Substitutions in a minibinder against a DUF5655 domain-containing protein

The target was a DUF5655 domain-containing protein from a Candidatus Aminicenantes bacterium. The site was a largely helical surface formed by two segments far apart in its sequence, and the binder was a helical protein of 81 residues. All structures and effects on binding described here came from structure prediction, and none was measured in a laboratory.

Target sequence: MNRDKWRKILEDCFEKIRLIERCQQETREGFAQFCEFIAEPAFETLEEALKDYGLKIWCKREGTNHLKFEISFPRSKEVQFSYGIYLPPNSIQLKLKLIIRGRQEKNLPFKEWTEPFMPEVSPENILGISKEELMEDILRRYRDFMIEVLTSSE

Starting binder sequence: MTLEEVIEEIENYKKNMIKAIRKAPDVDEEEIKDTLKRFAKFMKKKAKANGFSDEDTEEIEKVAKEVIEEILKEMMKKLKQ

Here is the predicted structure of the unmutated complex.
Amino acid sequence: MNRDKWRKILEDCFEKIRLIERCQQETREGFAQFCEFIAEPAFETLEEALKDYGLKIWCKREGTNHLKFEISFPRSKEVQFSYGIYLPPNSIQLKLKLIIRGRQEKNLPFKEWTEPFMPEVSPENILGISKEELMEDILRRYRDFMIEVLTSSE
Amino acid sequence: MTLEEVIEEIENYKKNMIKAIRKAPDVDEEEIKDTLKRFAKFMKKKAKANGFSDEDTEEIEKVAKEVIEEILKEMMKKLKQ
Repeated sequence: MNRDKWRKILEDCFEKIRLIERCQQETREGFAQFCEFIAEPAFETLEEALKDYGLKIWCKREGTNHLKFEISFPRSKEVQFSYGIYLPPNSIQLKLKLIIRGRQEKNLPFKEWTEPFMPEVSPENILGISKEELMEDILRRYRDFMIEVLTSSE
Repeated sequence: MTLEEVIEEIENYKKNMIKAIRKAPDVDEEEIKDTLKRFAKFMKKKAKANGFSDEDTEEIEKVAKEVIEEILKEMMKKLKQ
């Protein structure tokens, strides 16, 4: 009687802990699949296309939760623009962050801002994103960045 | 994505994998098998994420299985060289 109530609470506690840990593992696996089958192929296609414009490209995984696509200054090895996709620690769903970094000139520090990655796509639908949708988002962000840089009167 | 676009993506995956196997100086059988298992799992999740009917999901899984078999055949040819 006494034993039934507190033991049920204890069992429920650890059942919920195990469920959360399983969701976290499934989420990490989902991000790895996103990287392997969507983002990295998209980055490779963009890298090939952008070489014709004298740009050097870097695609890098940082650990298991951060994937970056970086674009150089024209005819340079110095990074000008970075498009980063980030899985926050302990996530139980693919609610990804977009980390964009950019600078106007090689000797300036990067400006960085963070926002939701594709907020119009719910977490359960992230693996349904096409390579083309991702490529378009990267290019739009790069375009908007470059327009700002080139038309800045600062 | 449409069913046709998903199937095209699977066919493009086949082309890219076969091209990579043919170009490589050697291949790691276990690594390729593991990658193909991950691809099959991914395609199942992608079908769910796009909300396909059970019928369309079965077609996607069938095409993915056929593609995997073709890639494995190409891998085995490479290993015999």

At the start, the binder's second helix supplied most of the interface, with F42 resting against target Q33, F37, I38 and L127. Each mutant was compared with the parent sequence, meaning the best design up to that point. All substitutions refer to the binder.

The mutant carrying M1F, E9Q and A49F was predicted to bind far worse. In the parent, terminal M1 had met target S130, E9 in the first helix had grazed target F37 and K131, and A49 in the second had rested on target N125. The mutant could not be placed reliably, leaving the cause unclear.

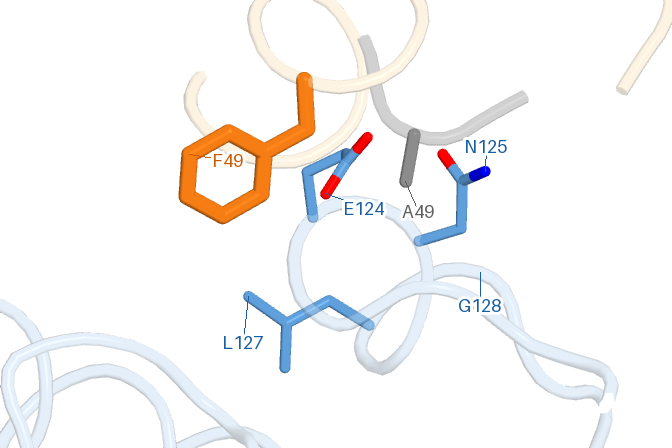
A49F near target E124, N125, L127 and G128, with the old side chain in gray, the new one in orange and target residues in blue. Each close-up shows one of several predicted models, with close polar atoms joined by dashes; some don't hold up in repeat predictions, and the text doesn't count them.

With F39I, F42I and A49V, predicted affinity decreased sharply, and no dependable binding mode emerged. Both phenylalanines had contacted target F37, and shorter, branched isoleucines may have covered its ring poorly, although A49V could also have contributed.

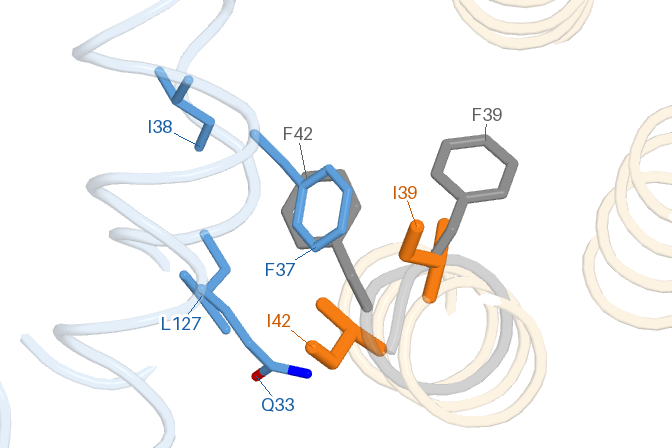
F42I and F39I, overlaid on the parent's pose, near target Q33, F37, I38 and L127.

R38E, F39T, F42Y and K45M together had a strongly negative predicted effect. R38 had formed a salt bridge with target E36, which glutamate would be expected to repel, and methionine could not reproduce the hydrogen bond from K45 to target Q33. Both rings facing target F37 also changed, and the resulting complex was too uncertain to interpret.

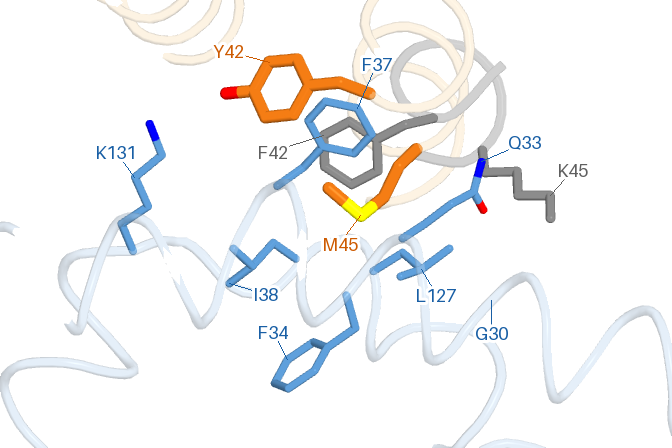
F42Y and K45M, overlaid on the parent's pose, near target Q33, F37, I38 and L127.

F39Y alone increased predicted affinity. Tyrosine lay against target F37 as phenylalanine had, preserving the aromatic contact. Its hydroxyl made no identified new interaction, so the contacts did not explain the gain. This mutant became the parent sequence.

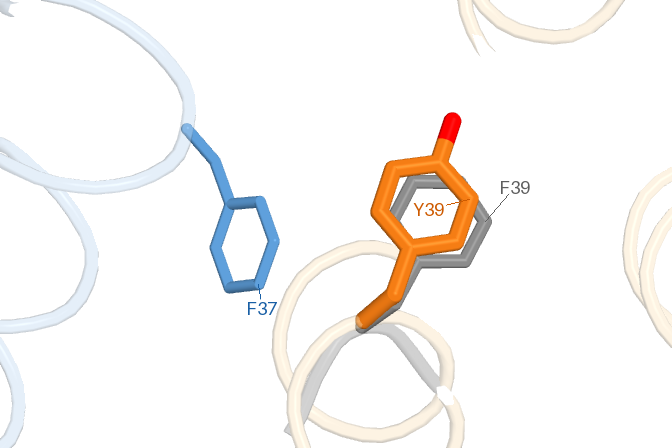
F39Y beside target F37.

K15R left predicted affinity essentially unchanged. Neither side chain at this first-helix position made lasting contact with the target, and both were positively charged. The parent was retained.

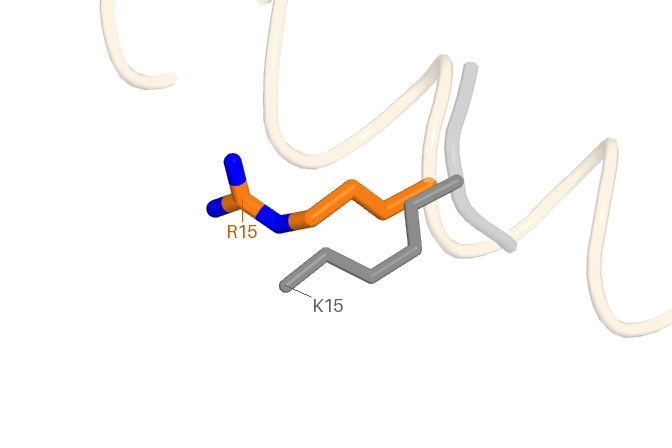
K15R, with no target residue close enough to be drawn.

A mutant with E31K, K44R and K46V, all in the second helix, was predicted to bind worse. Positions 31 and 44 had no persistent target contact before or after. K46 had donated a hydrogen bond to the backbone of target I129, whereas valine only brushed target L127. That loss may have contributed, but it was not tested alone.

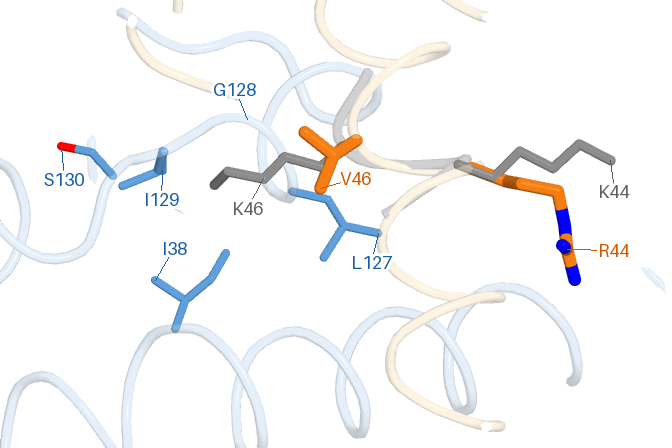
K46V and K44R, shown with target L127, G128, I129 and S130.

For R38N, Y39V, K45F and A49H, the predicted effect was strongly negative. The substitutions removed the charge that paired with target E36, a ring beside target F37 and a hydrogen-bond donor to target Q33, while adding bulk near target N125. No trustworthy complex was obtained to distinguish these effects.

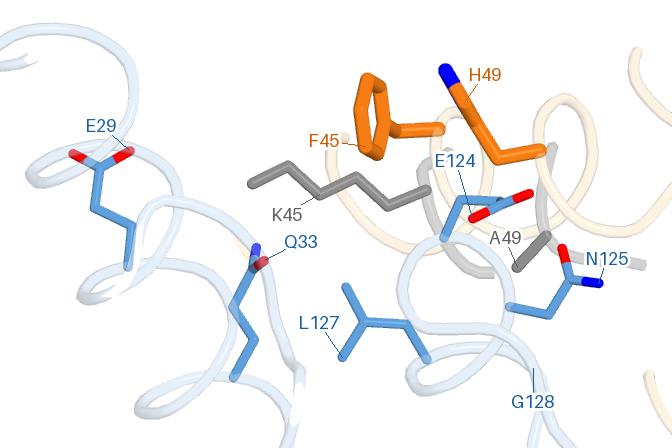
K45F and A49H, overlaid on the parent's pose, near target Q33, N125 and L127.

Predicted affinity fell steeply with E9Q, R38H, F42Y and K46R, and the binder's position became uncertain. Neutralizing E9 might have eased repulsion from target E132, and arginine could still have donated a hydrogen bond at position 46. However, the shorter, mostly neutral H38 was a poor partner for target E36, and Y42 brought a hydroxyl to a largely nonpolar contact.

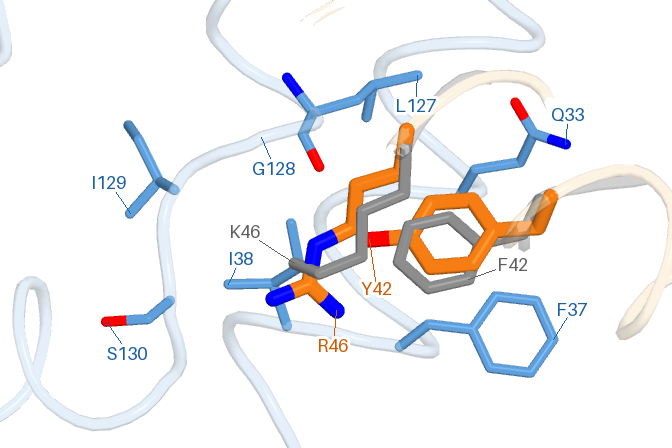
F42Y and K46R, overlaid on the parent's pose, near target F37, I38, L127 and I129.

The combination of M1S, K41L and F42Y was also predicted to bind much worse. Serine shortened the side chain that had reached target S130, and leucine could not keep the salt bridge from K41 to target E29. F42Y again accompanied an unreliable placement, which suggested a role without establishing one.

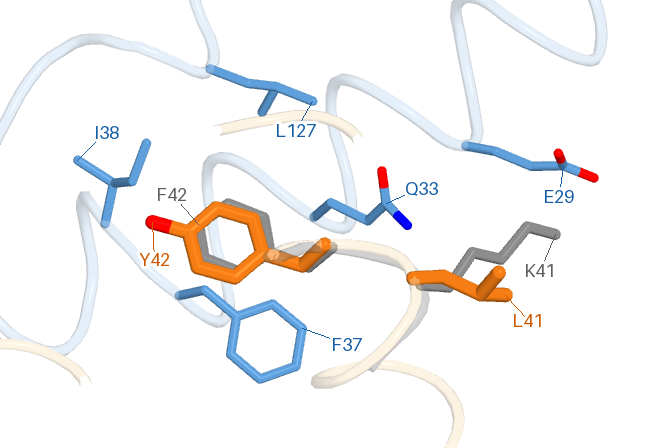
F42Y and K41L near target E29, Q33, F37, I38 and L127.

T35K, K41D, A49I and N50F, all in the second helix, increased predicted affinity. K35 formed a salt bridge with target E36, which threonine had only grazed, and D41 hydrogen-bonded to target Q33 in place of the old pairing with target E29. I49 extended the contact with target N125 to L127 and G128, while F50 settled against target G128, which asparagine had hardly reached. Glycine leaves the backbone exposed, plausibly making room for these larger nonpolar groups.

Elsewhere, E9 no longer lay near the like-charged target E132. M1 lost its contact with target S130 and K46 its bond to target I129, so neither interaction appeared essential. No single substitution could be credited, and all four entered the parent sequence.

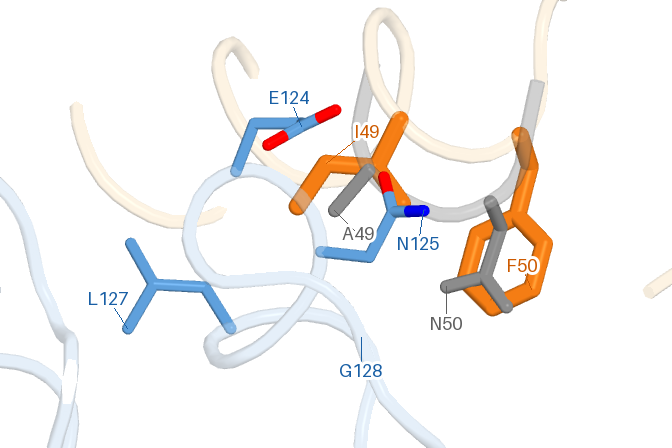
A49I and N50F near target E124, N125, L127 and G128.

With K35A, R38H and F50M, the predicted effect was strongly negative, and the model found no convincing arrangement. The binder had given up both lysine and arginine opposite target E36, along with the ring over target G128. Loss of charge complementarity was one plausible cause.

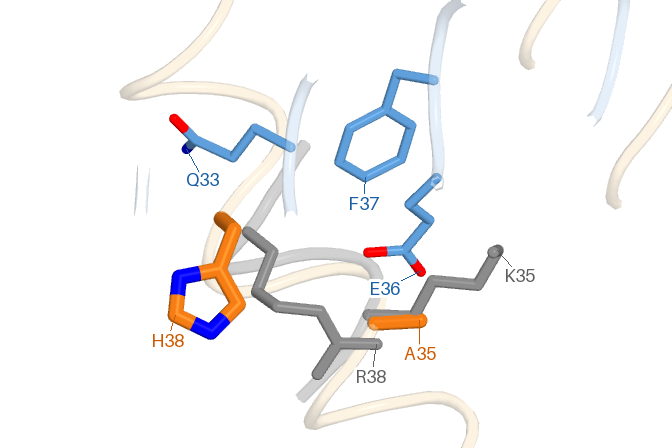
R38H and K35A, overlaid on the parent's pose, near target Q33, E36 and F37.

K35R, R38W, D41N and K46L produced a large decrease in predicted affinity. R35 kept a positive charge, N41 could in principle still bond to target Q33, and K46 had been only peripheral. Replacing the R38 salt bridge to target E36 with bulky, neutral tryptophan seemed the likeliest cause, though there was no reliable structure to confirm it.

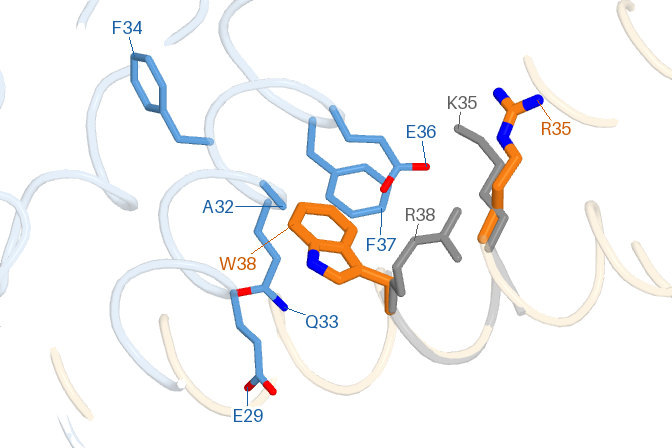
R38W and K35R, overlaid on the parent's pose, near target Q33, E36 and F37.

The predicted effect of M1R, Y13F and E58A was positive. F13, in the first helix, kept tyrosine's contact with target F37. R1 lightly touched target S130, where methionine no longer had a stable contact, and position 58 in the third helix remained off the interface. K35 exchanged its salt bridge for close packing against target E36 and F37. These modest shifts did not clearly explain the gain, and all three substitutions were carried forward.

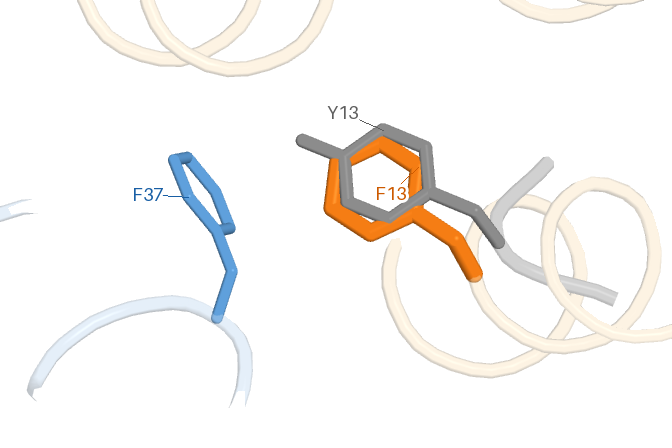
Y13F beside target F37.

The mutant with F13M, K35Y, Y39F and K45S was predicted to bind far worse. It altered three side chains around target F37, including a reversal of the favorable F39Y, and shortened the residue that had reached target Q33 and L127. Its binding mode was too uncertain to apportion the loss.

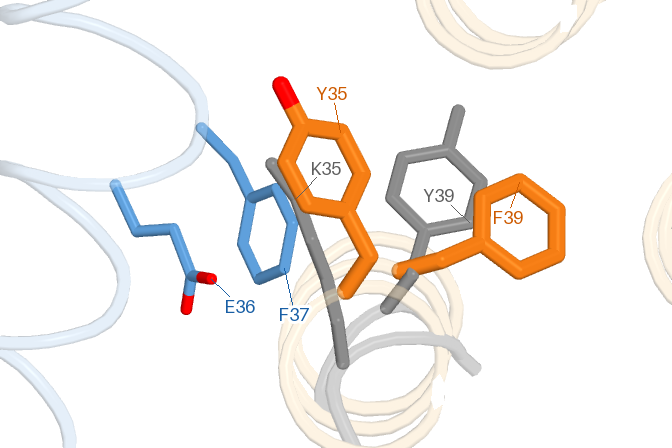
K35Y and Y39F, overlaid on the parent's pose, near target E36 and F37.

K46F alone decreased predicted affinity. Lysine had only skimmed target L127, whereas phenylalanine lay against target G128, and R1 made fuller contact with target S130. However, E9 again approached target E132. That repulsion, or the lost positive charge, may have outweighed the added packing, and the parent was retained.

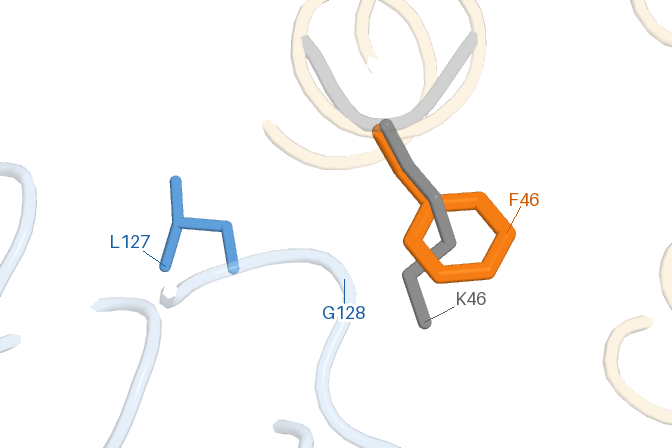
K46F near target L127 and G128.

N12D, K15R and K80A made no appreciable difference to predicted affinity. D12, in the first helix, gained a salt bridge with target K131, while positions 15 and 80 stayed clear of the target. An exposed ion pair may barely repay the cost of displacing water. These substitutions were not kept.

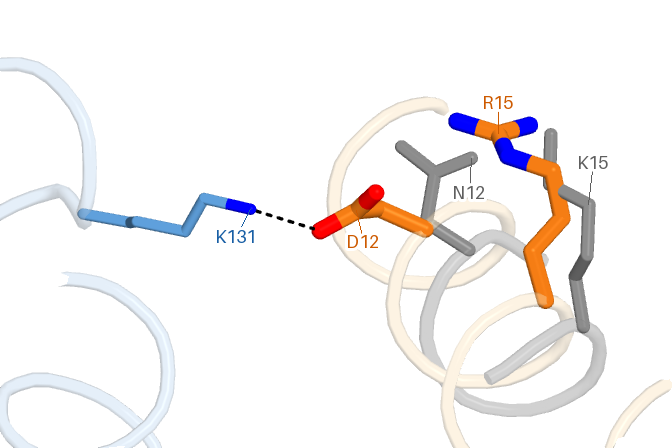
N12D and K15R, shown with target K131.

Predicted affinity dropped greatly with R1M, F13Y, K46V and I49A. Where isoleucine had covered target N125, L127 and G128, alanine only grazed target E124, a plausible source of the loss. Y13 still met target F37, V46 remained marginal and M1 reached target G128. K35 traded its packing for a salt bridge with target E36, and D41 lost its bond to target Q33.

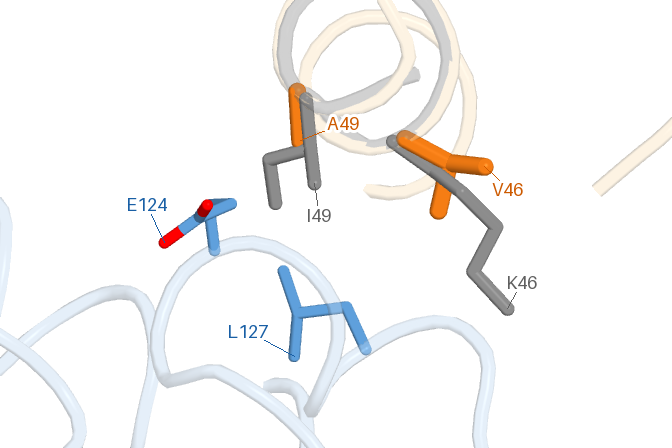
I49A and K46V near target E124 and L127, with the parent binder overlaid on the mutant's pose.

F42Y, K45H and I49E together were predicted to bind much worse. Y42 lost contact with target I38, and H45 kept the hydrogen bond to target Q33 but no longer packed against it. E49 only brushed target L127 and the like-charged E124, suggesting that an acid suited this patch poorly. D41 lost its bond to target Q33, and K35 its packing on target E36. New bonds from R1 and K46 to the target backbone, and a contact between F50 and target N125, did not compensate.

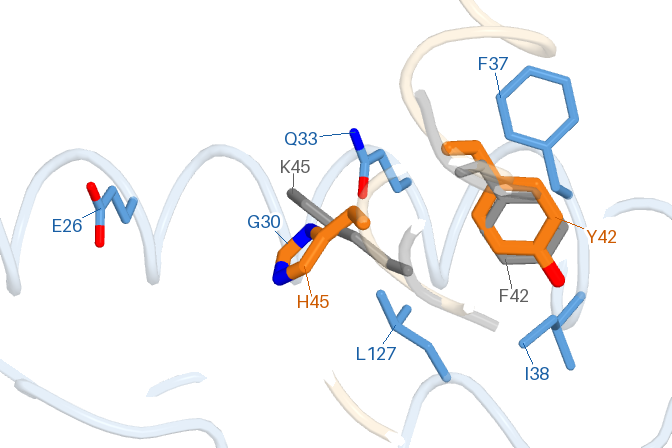
F42Y and K45H near target Q33, F37, I38 and L127.

The best design overall carried M1R, Y13F, T35K, F39Y, K41D, A49I, N50F and E58A. It had a confidently modelled interface and was predicted to bind far better than the starting binder.

Final binder sequence: RTLEEVIEEIENFKKNMIKAIRKAPDVDEEEIKDKLKRYADFMKKKAKIFGFSDEDTAEIEKVAKEVIEEILKEMMKKLKQ

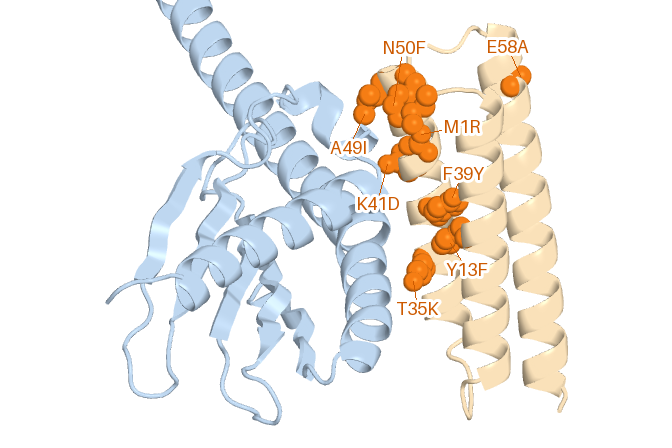
The final complex, with the target in pale blue, the binder in pale orange and side chains that differ from the start as orange spheres.

Overall, the predictions favored aromatic residues around target F37: phenylalanine at binder position 13, tyrosine at 39 and phenylalanine at 42, which also reached target Q33, I38 and L127. They favored positive R38 and K35 near target E36, the hydrogen-bonding D41 and K45 at target Q33, and nonpolar I49 and F50 over the stretch from target N125 to G128. The predictions argued against phenylalanine at 46, a small or acidic residue at 49, and replacing R38, F42 or K45, even with tyrosine in the case of F42. Of these preferences, only those for tyrosine at 39 and against phenylalanine at 46 rested on single substitutions, and the others were inferred from combinations.